# Nanobody replacements at the helical face of a NifU domain

The starting design is a nanobody that lies against a helical face of an Armatimonadota target, the NIF system FeS cluster assembly NifU C-terminal domain-containing protein.

Target sequence: MLDEVRDAMVEVQAYARSHGGRIELIGVDEKGNVSVRFRGTCRGCPLSEITLRNGIEQRLREWVPGVRSVIRRD

Starting nanobody: DVQLVESGGGVVQPGGSLRLSCVASGYDLSLGLTGWYRQAPGKEREKVAHISSTGTTYYADSAKGRFTISRDESKNTVYLQMNSLRPEDTAAYYCRAFDFFTGKSYWGQGTLVTVSS

The two are predicted to dock like this:
């Protein structure tokens, strides 16, 4: 699961960049929770991060069926 | 309309080689992830390999060292070169394109590979 998520990070970064952001992959646990750190998102616009997280989650769950959620970490 | 058409399947003896092709129309494969999957009768579909928009590749353990995925952007085509084929590789092989930007998957109808003596 981690390897598949890591390989998908190329596409995740392209998706994040189109929304003005950048993502760092922290890890994937055995339950399918993907921990990420958000960078370069719209300043003072937390909805941009929520929208980006939801979009990444939907796409990762579609590409890697074992993925359950994307969790923002600081 | 997006359409993926696989070709190149057939019957081959153990140890032989086949090259599968997946030609796309209505979608540029260089914009996202493209993968090869296979499903043997009575088994779950499994990923064999994928190639990213930048050319980074992934292989399942069952394919490593024997199969090679590649893309020809001028032909909007993704290939799976399968060498040292074994009876266990017998399956229907499917091409999948995933547009990470829109979140949509596209599947072909498959090409049959049979490895038998």
């Amino acid at each position: 699961m981690l390897d598949e998520v890591r390989d998908a990070m190329v596409e995740v970064q392209a998706y994040a960049r189109s929304h003005g952001g950048r993502i760092e992959l922290i890890g994937v646990d055995e339950k399918g929770n993907v921990s990420v750190r958000f960078r370069g998102t719209c300043r003072g616009c937390p909805l941009s991060e929520i929208t980006l997280r939801n979009g990444i989650e939907q796409r990762l769950r579609e590409w890697v069926p074992g993925v359950r959620s994307v969790i923002r970490r600081d | 309309d997006v359409q993926l058409v696989e070709s190149g399947g057939g019957v081959v003896q153990p140890g032989g080689s086949l090259r599968l092709s997946c030609v796309a129309s209505g979608y540029d494969l260089s914009l996202g992830l493209t993968g090869w999957y296979r499903q043997a009768p009575g088994k779950e579909r499994e990923k064999v390999a994928h190639i990213s928009s930048t050319g980074t590749t992934y292989y399942a353990d069952s394919a490593k060292g024997r199969f090679t995925i590649s893309r020809d952007e001028s032909k909007n085509t993704v290939y799976l070169q399968m060498n040292s084929l074994r009876p266990e590789d017998t399956a229907a092989y499917y091409c999948r394109a995933f547009d990470f930007f829109t979140g949509k998957s596209y599947w072909g109808q498959g090409t049959l590979v049979t490895v038998s003596s």

Numbering runs sequentially along each chain, not by an antibody scheme. CDR3 covers target Y15, R59, E62 and W63, CDR2 lies along target E4, V10 and E11, and CDR1 meets target E11 and W63. Framework K47 forms a salt bridge with target E4.

All structures are predicted, and each verdict on binding is computed from their interfaces rather than measured. Each round makes replacements in the nanobody and compares the result with the parent sequence, the best design so far.

## 1. T57L+F100W+G103P

T57L+F100W+G103P is predicted to bind worse than the parent sequence, and has no reliable pose. In the parent, F100 packs against target E11, V12, Y15, R59 and L60, while T57 and G103 are peripheral. Tryptophan may crowd that site, or proline may distort CDR3.

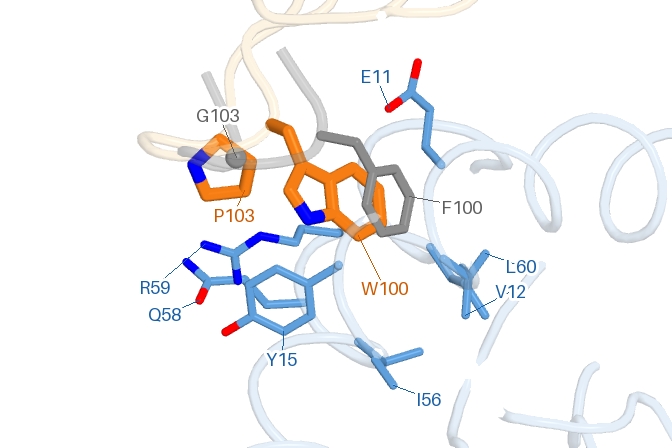
F100W and G103P near target E11, Y15 and R59, with old side chains gray, new ones orange and target residues blue. These views use one predicted model apiece and draw its polar contacts as dashes; the text follows the consensus of the predictions, so the two can differ.

## 2. T54V

T54V is a better predicted binder and becomes the parent sequence. This CDR2 position rests against target V10 both before and after. Valine swaps threonine's hydroxyl for a methyl group of similar size, which probably suits the nonpolar neighbour.

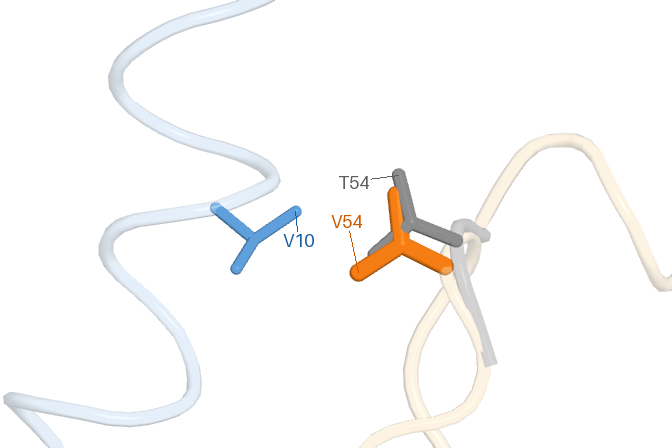
T54V beside target V10.

## 3. T57R+G103D+S105H

T57R+G103D+S105H is predicted to bind far worse, and cannot be placed with confidence. S105H removes a CDR3 hydroxyl that hydrogen-bonds to target E62, and G103D brings a negative charge near the same glutamate. Either could hurt, and T57R, beside target D7, is not ruled out.

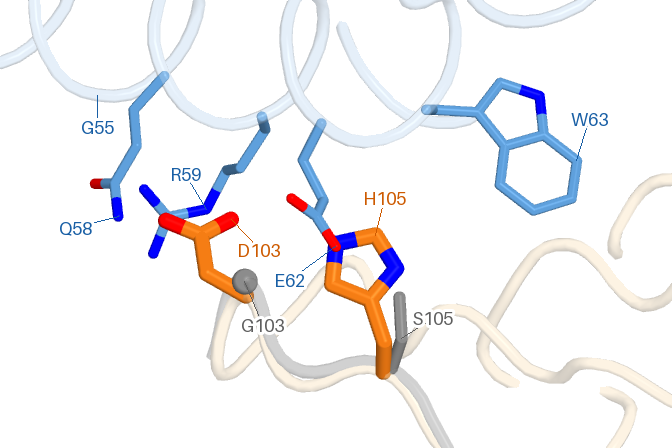
G103D and S105H, laid onto the parent's pose, near target R59, E62 and W63.

## 4. S52W+T57Q+R96Y

S52W+T57Q+R96Y is a far poorer predicted binder, with no dependable docking. Parent R96 forms a salt bridge with target E62, hydrogen-bonds to its backbone and packs against target W63. Tyrosine cannot supply that charge, and tryptophan at 52 may be too large beside target D7 and E11.

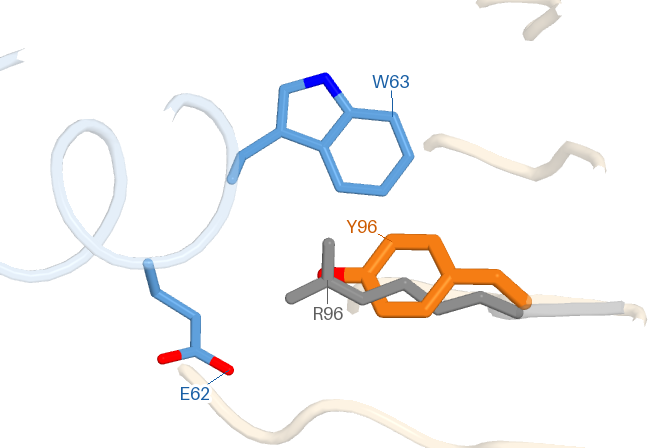
R96Y, laid onto the parent's pose, beside target E62 and W63.

## 5. T34S+F100Y+S105T

Predicted binding is far worse for T34S+F100Y+S105T, and the pose is unresolved. T34 only grazes target W63. Though conservative, the other replacements alter working contacts: F100Y adds a hydroxyl to a well-packed ring, and S105T adds a methyl beside the hydrogen bond to target E62.

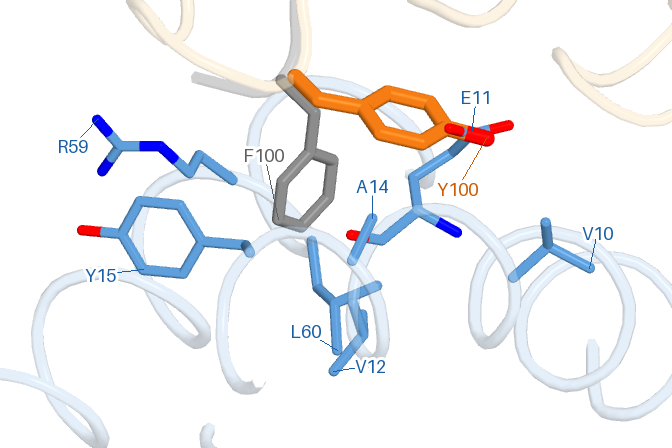
F100Y, laid onto the parent's pose, near target V12, Y15 and R59.

## 6. G32T+V54W+F100D

G32T+V54W+F100D is predicted to bind far worse and finds no convincing placement. Aspartate at 100 would put a charge among nonpolar contacts and close to acidic target E11. The other replacements add bulk beside target E11 and V10, so the cause may be shared.

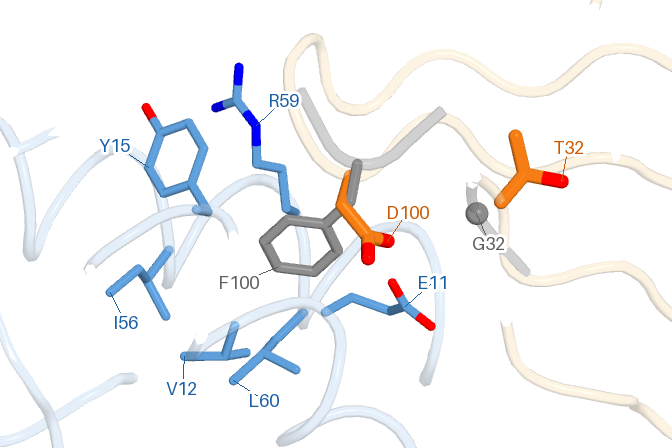
F100D and G32T, laid onto the parent's pose, near target E11, V12 and R59.

## 7. L33T

L33T alone gives a far poorer predicted binder, without a reliable pose. In CDR1, L33 packs against target E11 and W63. Threonine shortens this side chain and introduces a hydroxyl, which may be poorly accommodated against the tryptophan ring.

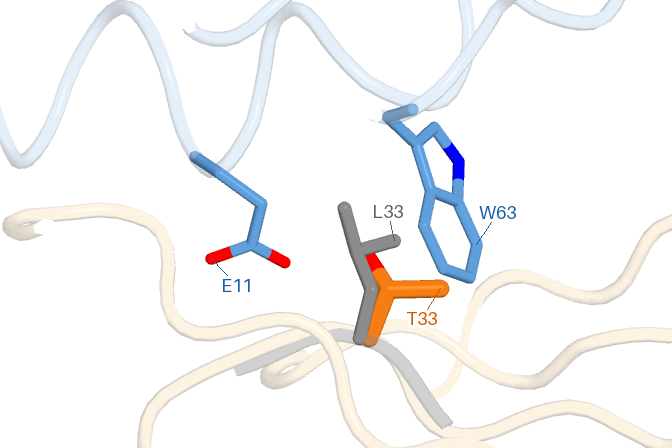
L33T, laid onto the parent's pose, beside target E11 and W63.

## 8. F98N+F101W+G103F

F98N+F101W+G103F is predicted to bind far worse, and its position on the target is uncertain. Asparagine removes the F98 ring that lies against target R59, E62 and W63. The other replacements enlarge CDR3, at 101 beside target A14 and Y15 and at 103 beside target R59. Lost packing and crowding are both plausible.

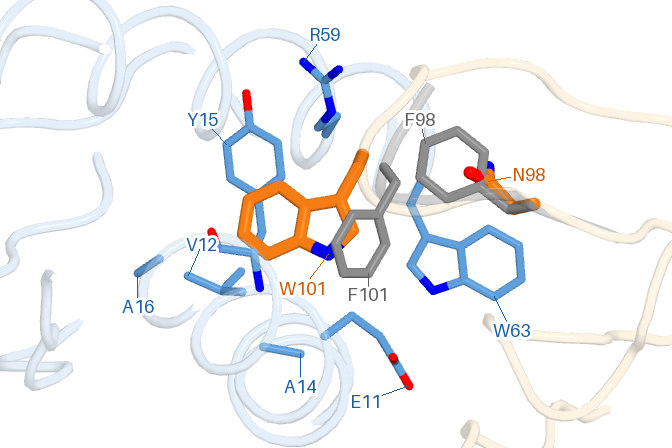
F101W and F98N, laid onto the parent's pose, near target Y15, R59 and W63.

## 9. L33A

L33A is predicted to bind about as well as the parent sequence, which stays in place. Alanine keeps the contact with target W63 but loses target E11. Elsewhere, K47 gains a hydrogen bond to the target W63 backbone, and F100 trades target Y15 for W63. Since a smaller residue is tolerated, the L33T result probably reflects polarity more than lost bulk.

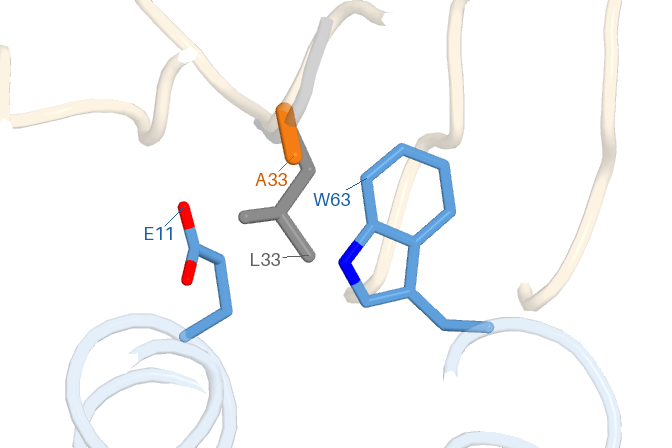
L33A beside target E11 and W63.

## 10. L33A+S52N+F101I

L33A+S52N+F101I is predicted to bind far better and becomes the parent sequence. Where S52 only brushed target D7, the longer N52 hydrogen-bonds to its backbone. I101 retains the packing on target A14 and Y15 and the backbone hydrogen bond to target R59. The shifts seen with L33A recur, and F100 also reaches target A8.

L33A was neutral alone, so the gain probably involves S52N, F101I or an interplay among the three.

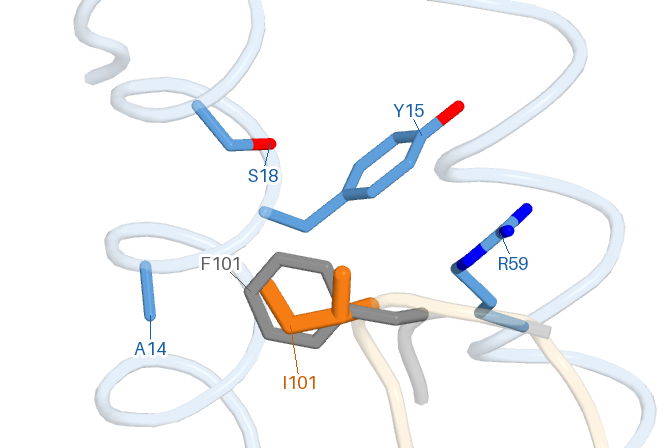
F101I near target A14, Y15, S18 and R59.

## 11. S53T+Y58V+G103Y

S53T+Y58V+G103Y is a far poorer predicted binder and lacks a trustworthy pose. In the parent's CDR2, S53 makes two hydrogen bonds with target E11, while Y58 packs against and hydrogen-bonds to target E4. Valine loses tyrosine's reach and hydroxyl, threonine may disturb the geometry at 53, and G103Y adds bulk near target R59.

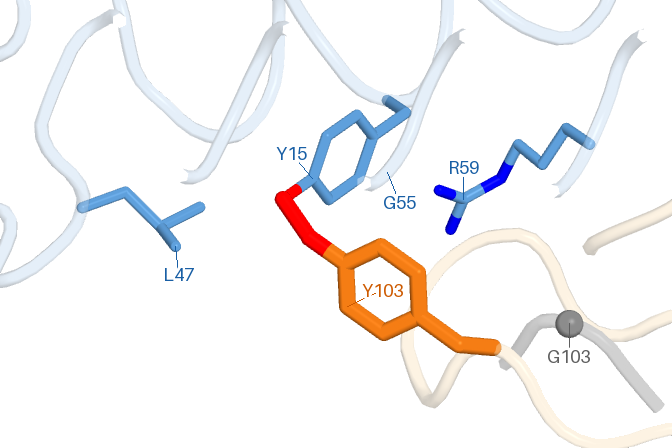
G103Y near target Y15, G55 and R59.

## 12. Y58F+F100Q+I101P

Y58F+F100Q+I101P is predicted to bind far worse, with no settled pose. Phenylalanine lacks the hydroxyl that bonds to target E4, and glutamine makes the well-packed position 100 polar. Proline has no backbone NH and restricts the loop, which could upset its hydrogen bonds to target R59.

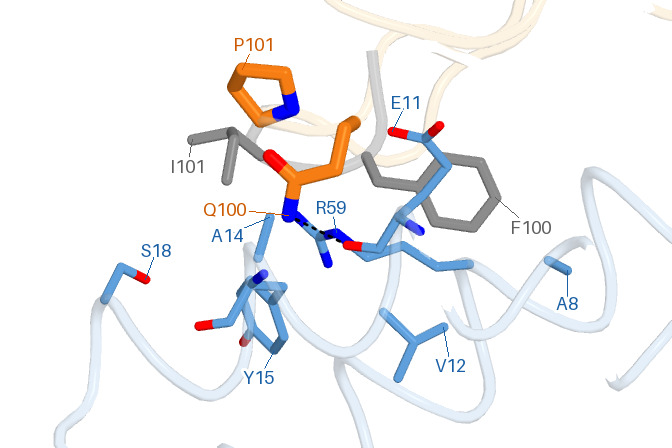
F100Q and I101P near target V12, Y15 and R59.

## 13. A33I+T56H+I101T

Predicted binding is essentially unchanged for A33I+T56H+I101T, so it is not carried forward. I33 touches target E11 as well as W63, and H56 stays marginal at target D7. T101 loses the packing on target A14 and Y15 but keeps the backbone bond to target R59. K47 now packs on target W63 instead of hydrogen-bonding to it. Gains and losses may cancel.

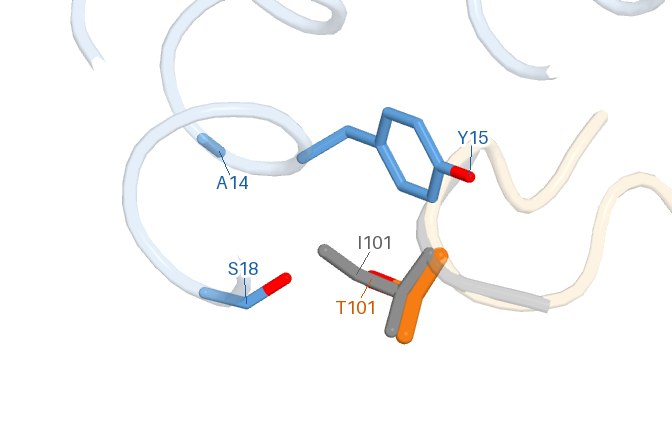
I101T near target A14, Y15 and S18.

## 14. N52T+T56N+I101F

N52T+T56N+I101F is predicted to bind far worse, although it still docks. T52 packs against target D7 without the backbone hydrogen bond, and N56 only skims target D7 and V10. F101 contacts target S18 instead of A14 and Y15. The result supports the value of N52, I101 or both, without separating them.

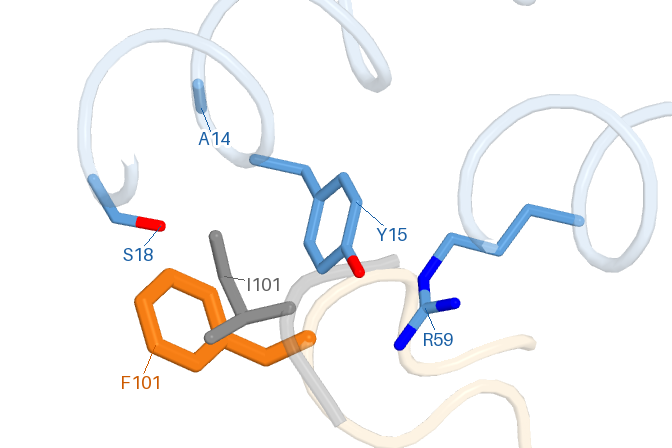
I101F near target A14, Y15, S18 and R59.

## 15. G103Y

G103Y alone is a poorer predicted binder. Glycine hardly meets target R59, whereas tyrosine packs against target Q58, R59 and E62. The added contacts do not explain the decline, but CDR3 may need glycine's backbone freedom. The larger loss in round 11 suggests that S53T or Y58V also contributed there.

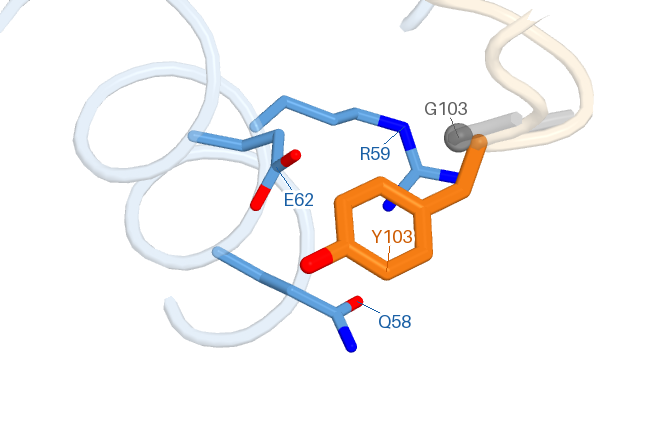
G103Y beside target Q58, R59 and E62.

## 16. T34A+V54N+F100Y

T34A+V54N+F100Y is predicted to bind far worse, and no clear pose emerges. V54N returns a polar group to the contact with target V10, and T34A trims a residue at the edge of target W63. F100Y again accompanies a large loss, perhaps because its hydroxyl fits poorly, but it is not tested alone.

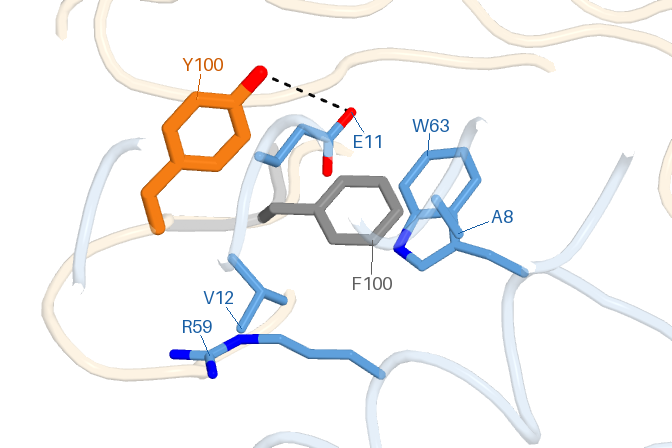
F100Y near target A8, V12, R59 and W63.

## 17. T56V

T56V is predicted to bind worse. Both residues make only glancing contact with target D7, so the contacts offer no explanation. The exchange that helped beside nonpolar target V10 may be less suitable in this polar setting.

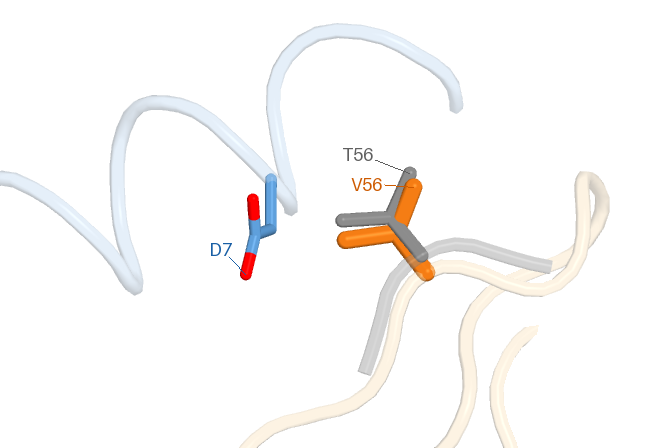
T56V beside target D7.

## 18. G32E

G32E gives a poorer predicted binder. G32 lies just within reach of target E11, while glutamate makes no stable contact, possibly because the two acids repel. T102 gains a backbone hydrogen bond to target R59, but K47 and H50 lose contacts with target E4, and F100 loses target A8.

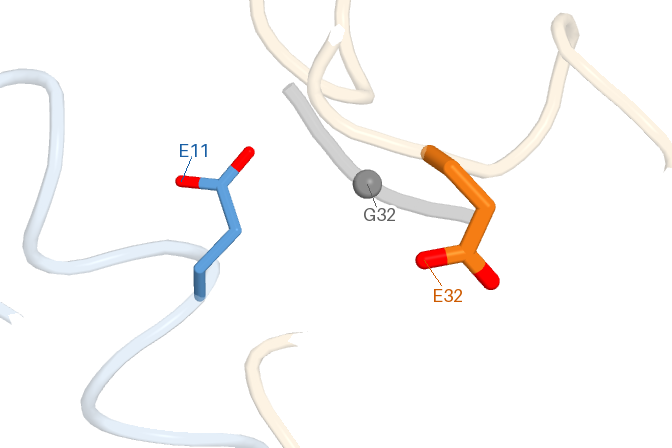
G32E near target E11.

## 19. H50E+R96F+F100K

H50E+R96F+F100K is predicted to bind far worse and yields no credible pose. Parent H50 packs against target E4 and W63 and hydrogen-bonds to target D7, so glutamate would sit beside two acids. R96F removes the salt bridge with target E62, and F100K puts a positive charge near target R59. Any of these could contribute.

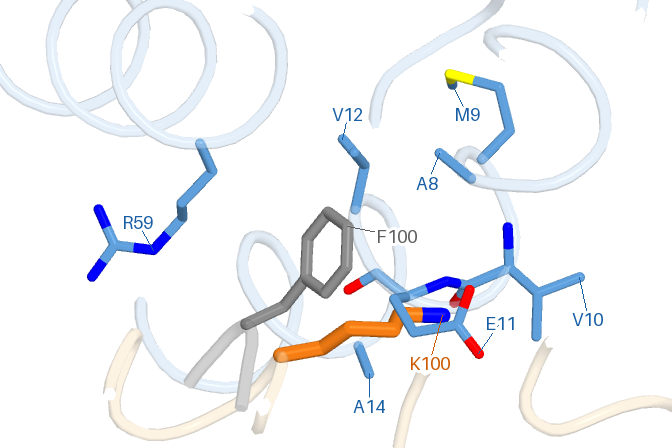
F100K, laid onto the parent's pose, near target E11, V12 and R59.

## The final design

The best design comes from round 10 and carries L33A+S52N+T54V+F101I. It is predicted to bind far better than the starting nanobody, with moderate confidence in the modelled interface.

Final nanobody: DVQLVESGGGVVQPGGSLRLSCVASGYDLSLGATGWYRQAPGKEREKVAHINSVGTTYYADSAKGRFTISRDESKNTVYLQMNSLRPEDTAAYYCRAFDFITGKSYWGQGTLVTVSS

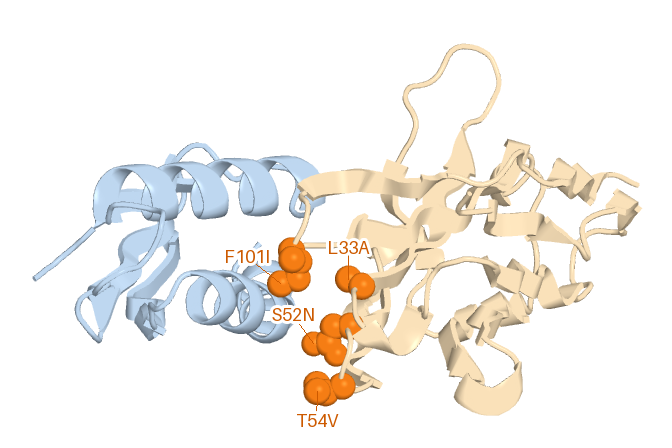
The final complex, with the target pale blue, the nanobody pale orange and side chains that differ from the start as orange spheres.

## What the target wants from a binder

The predictions favor nonpolar packing ringed by polar partners for the target's acids. In CDR3, F98 covers target R59, E62 and W63, and F100 spans target A8, E11, V12, R59 and W63. The backbones of F100 and I101 bond to target R59. Every variant that alters F98 or F100 fares worse, though each carries other replacements too.

Around this core, the favored design pairs K47, H50 and Y58 with target E4, H50 and N52 with target D7, S53 with target E11, and R96 and S105 with target E62. These positions appear to need positive charge or hydrogen-bonding groups. The predictions also favor valine at 54 against target V10 and a nonpolar residue, even a small one, at 33 against target W63. Isoleucine suits 101, beside target A14 and Y15, although its own share of the gain is unresolved.

Single replacements argue against threonine at 33, glutamate at 32, valine at 56 and tyrosine at 103. Combined replacements suggest avoiding polar or charged residues at 100, loss of the charge at 96, and proline or extra bulk in CDR3.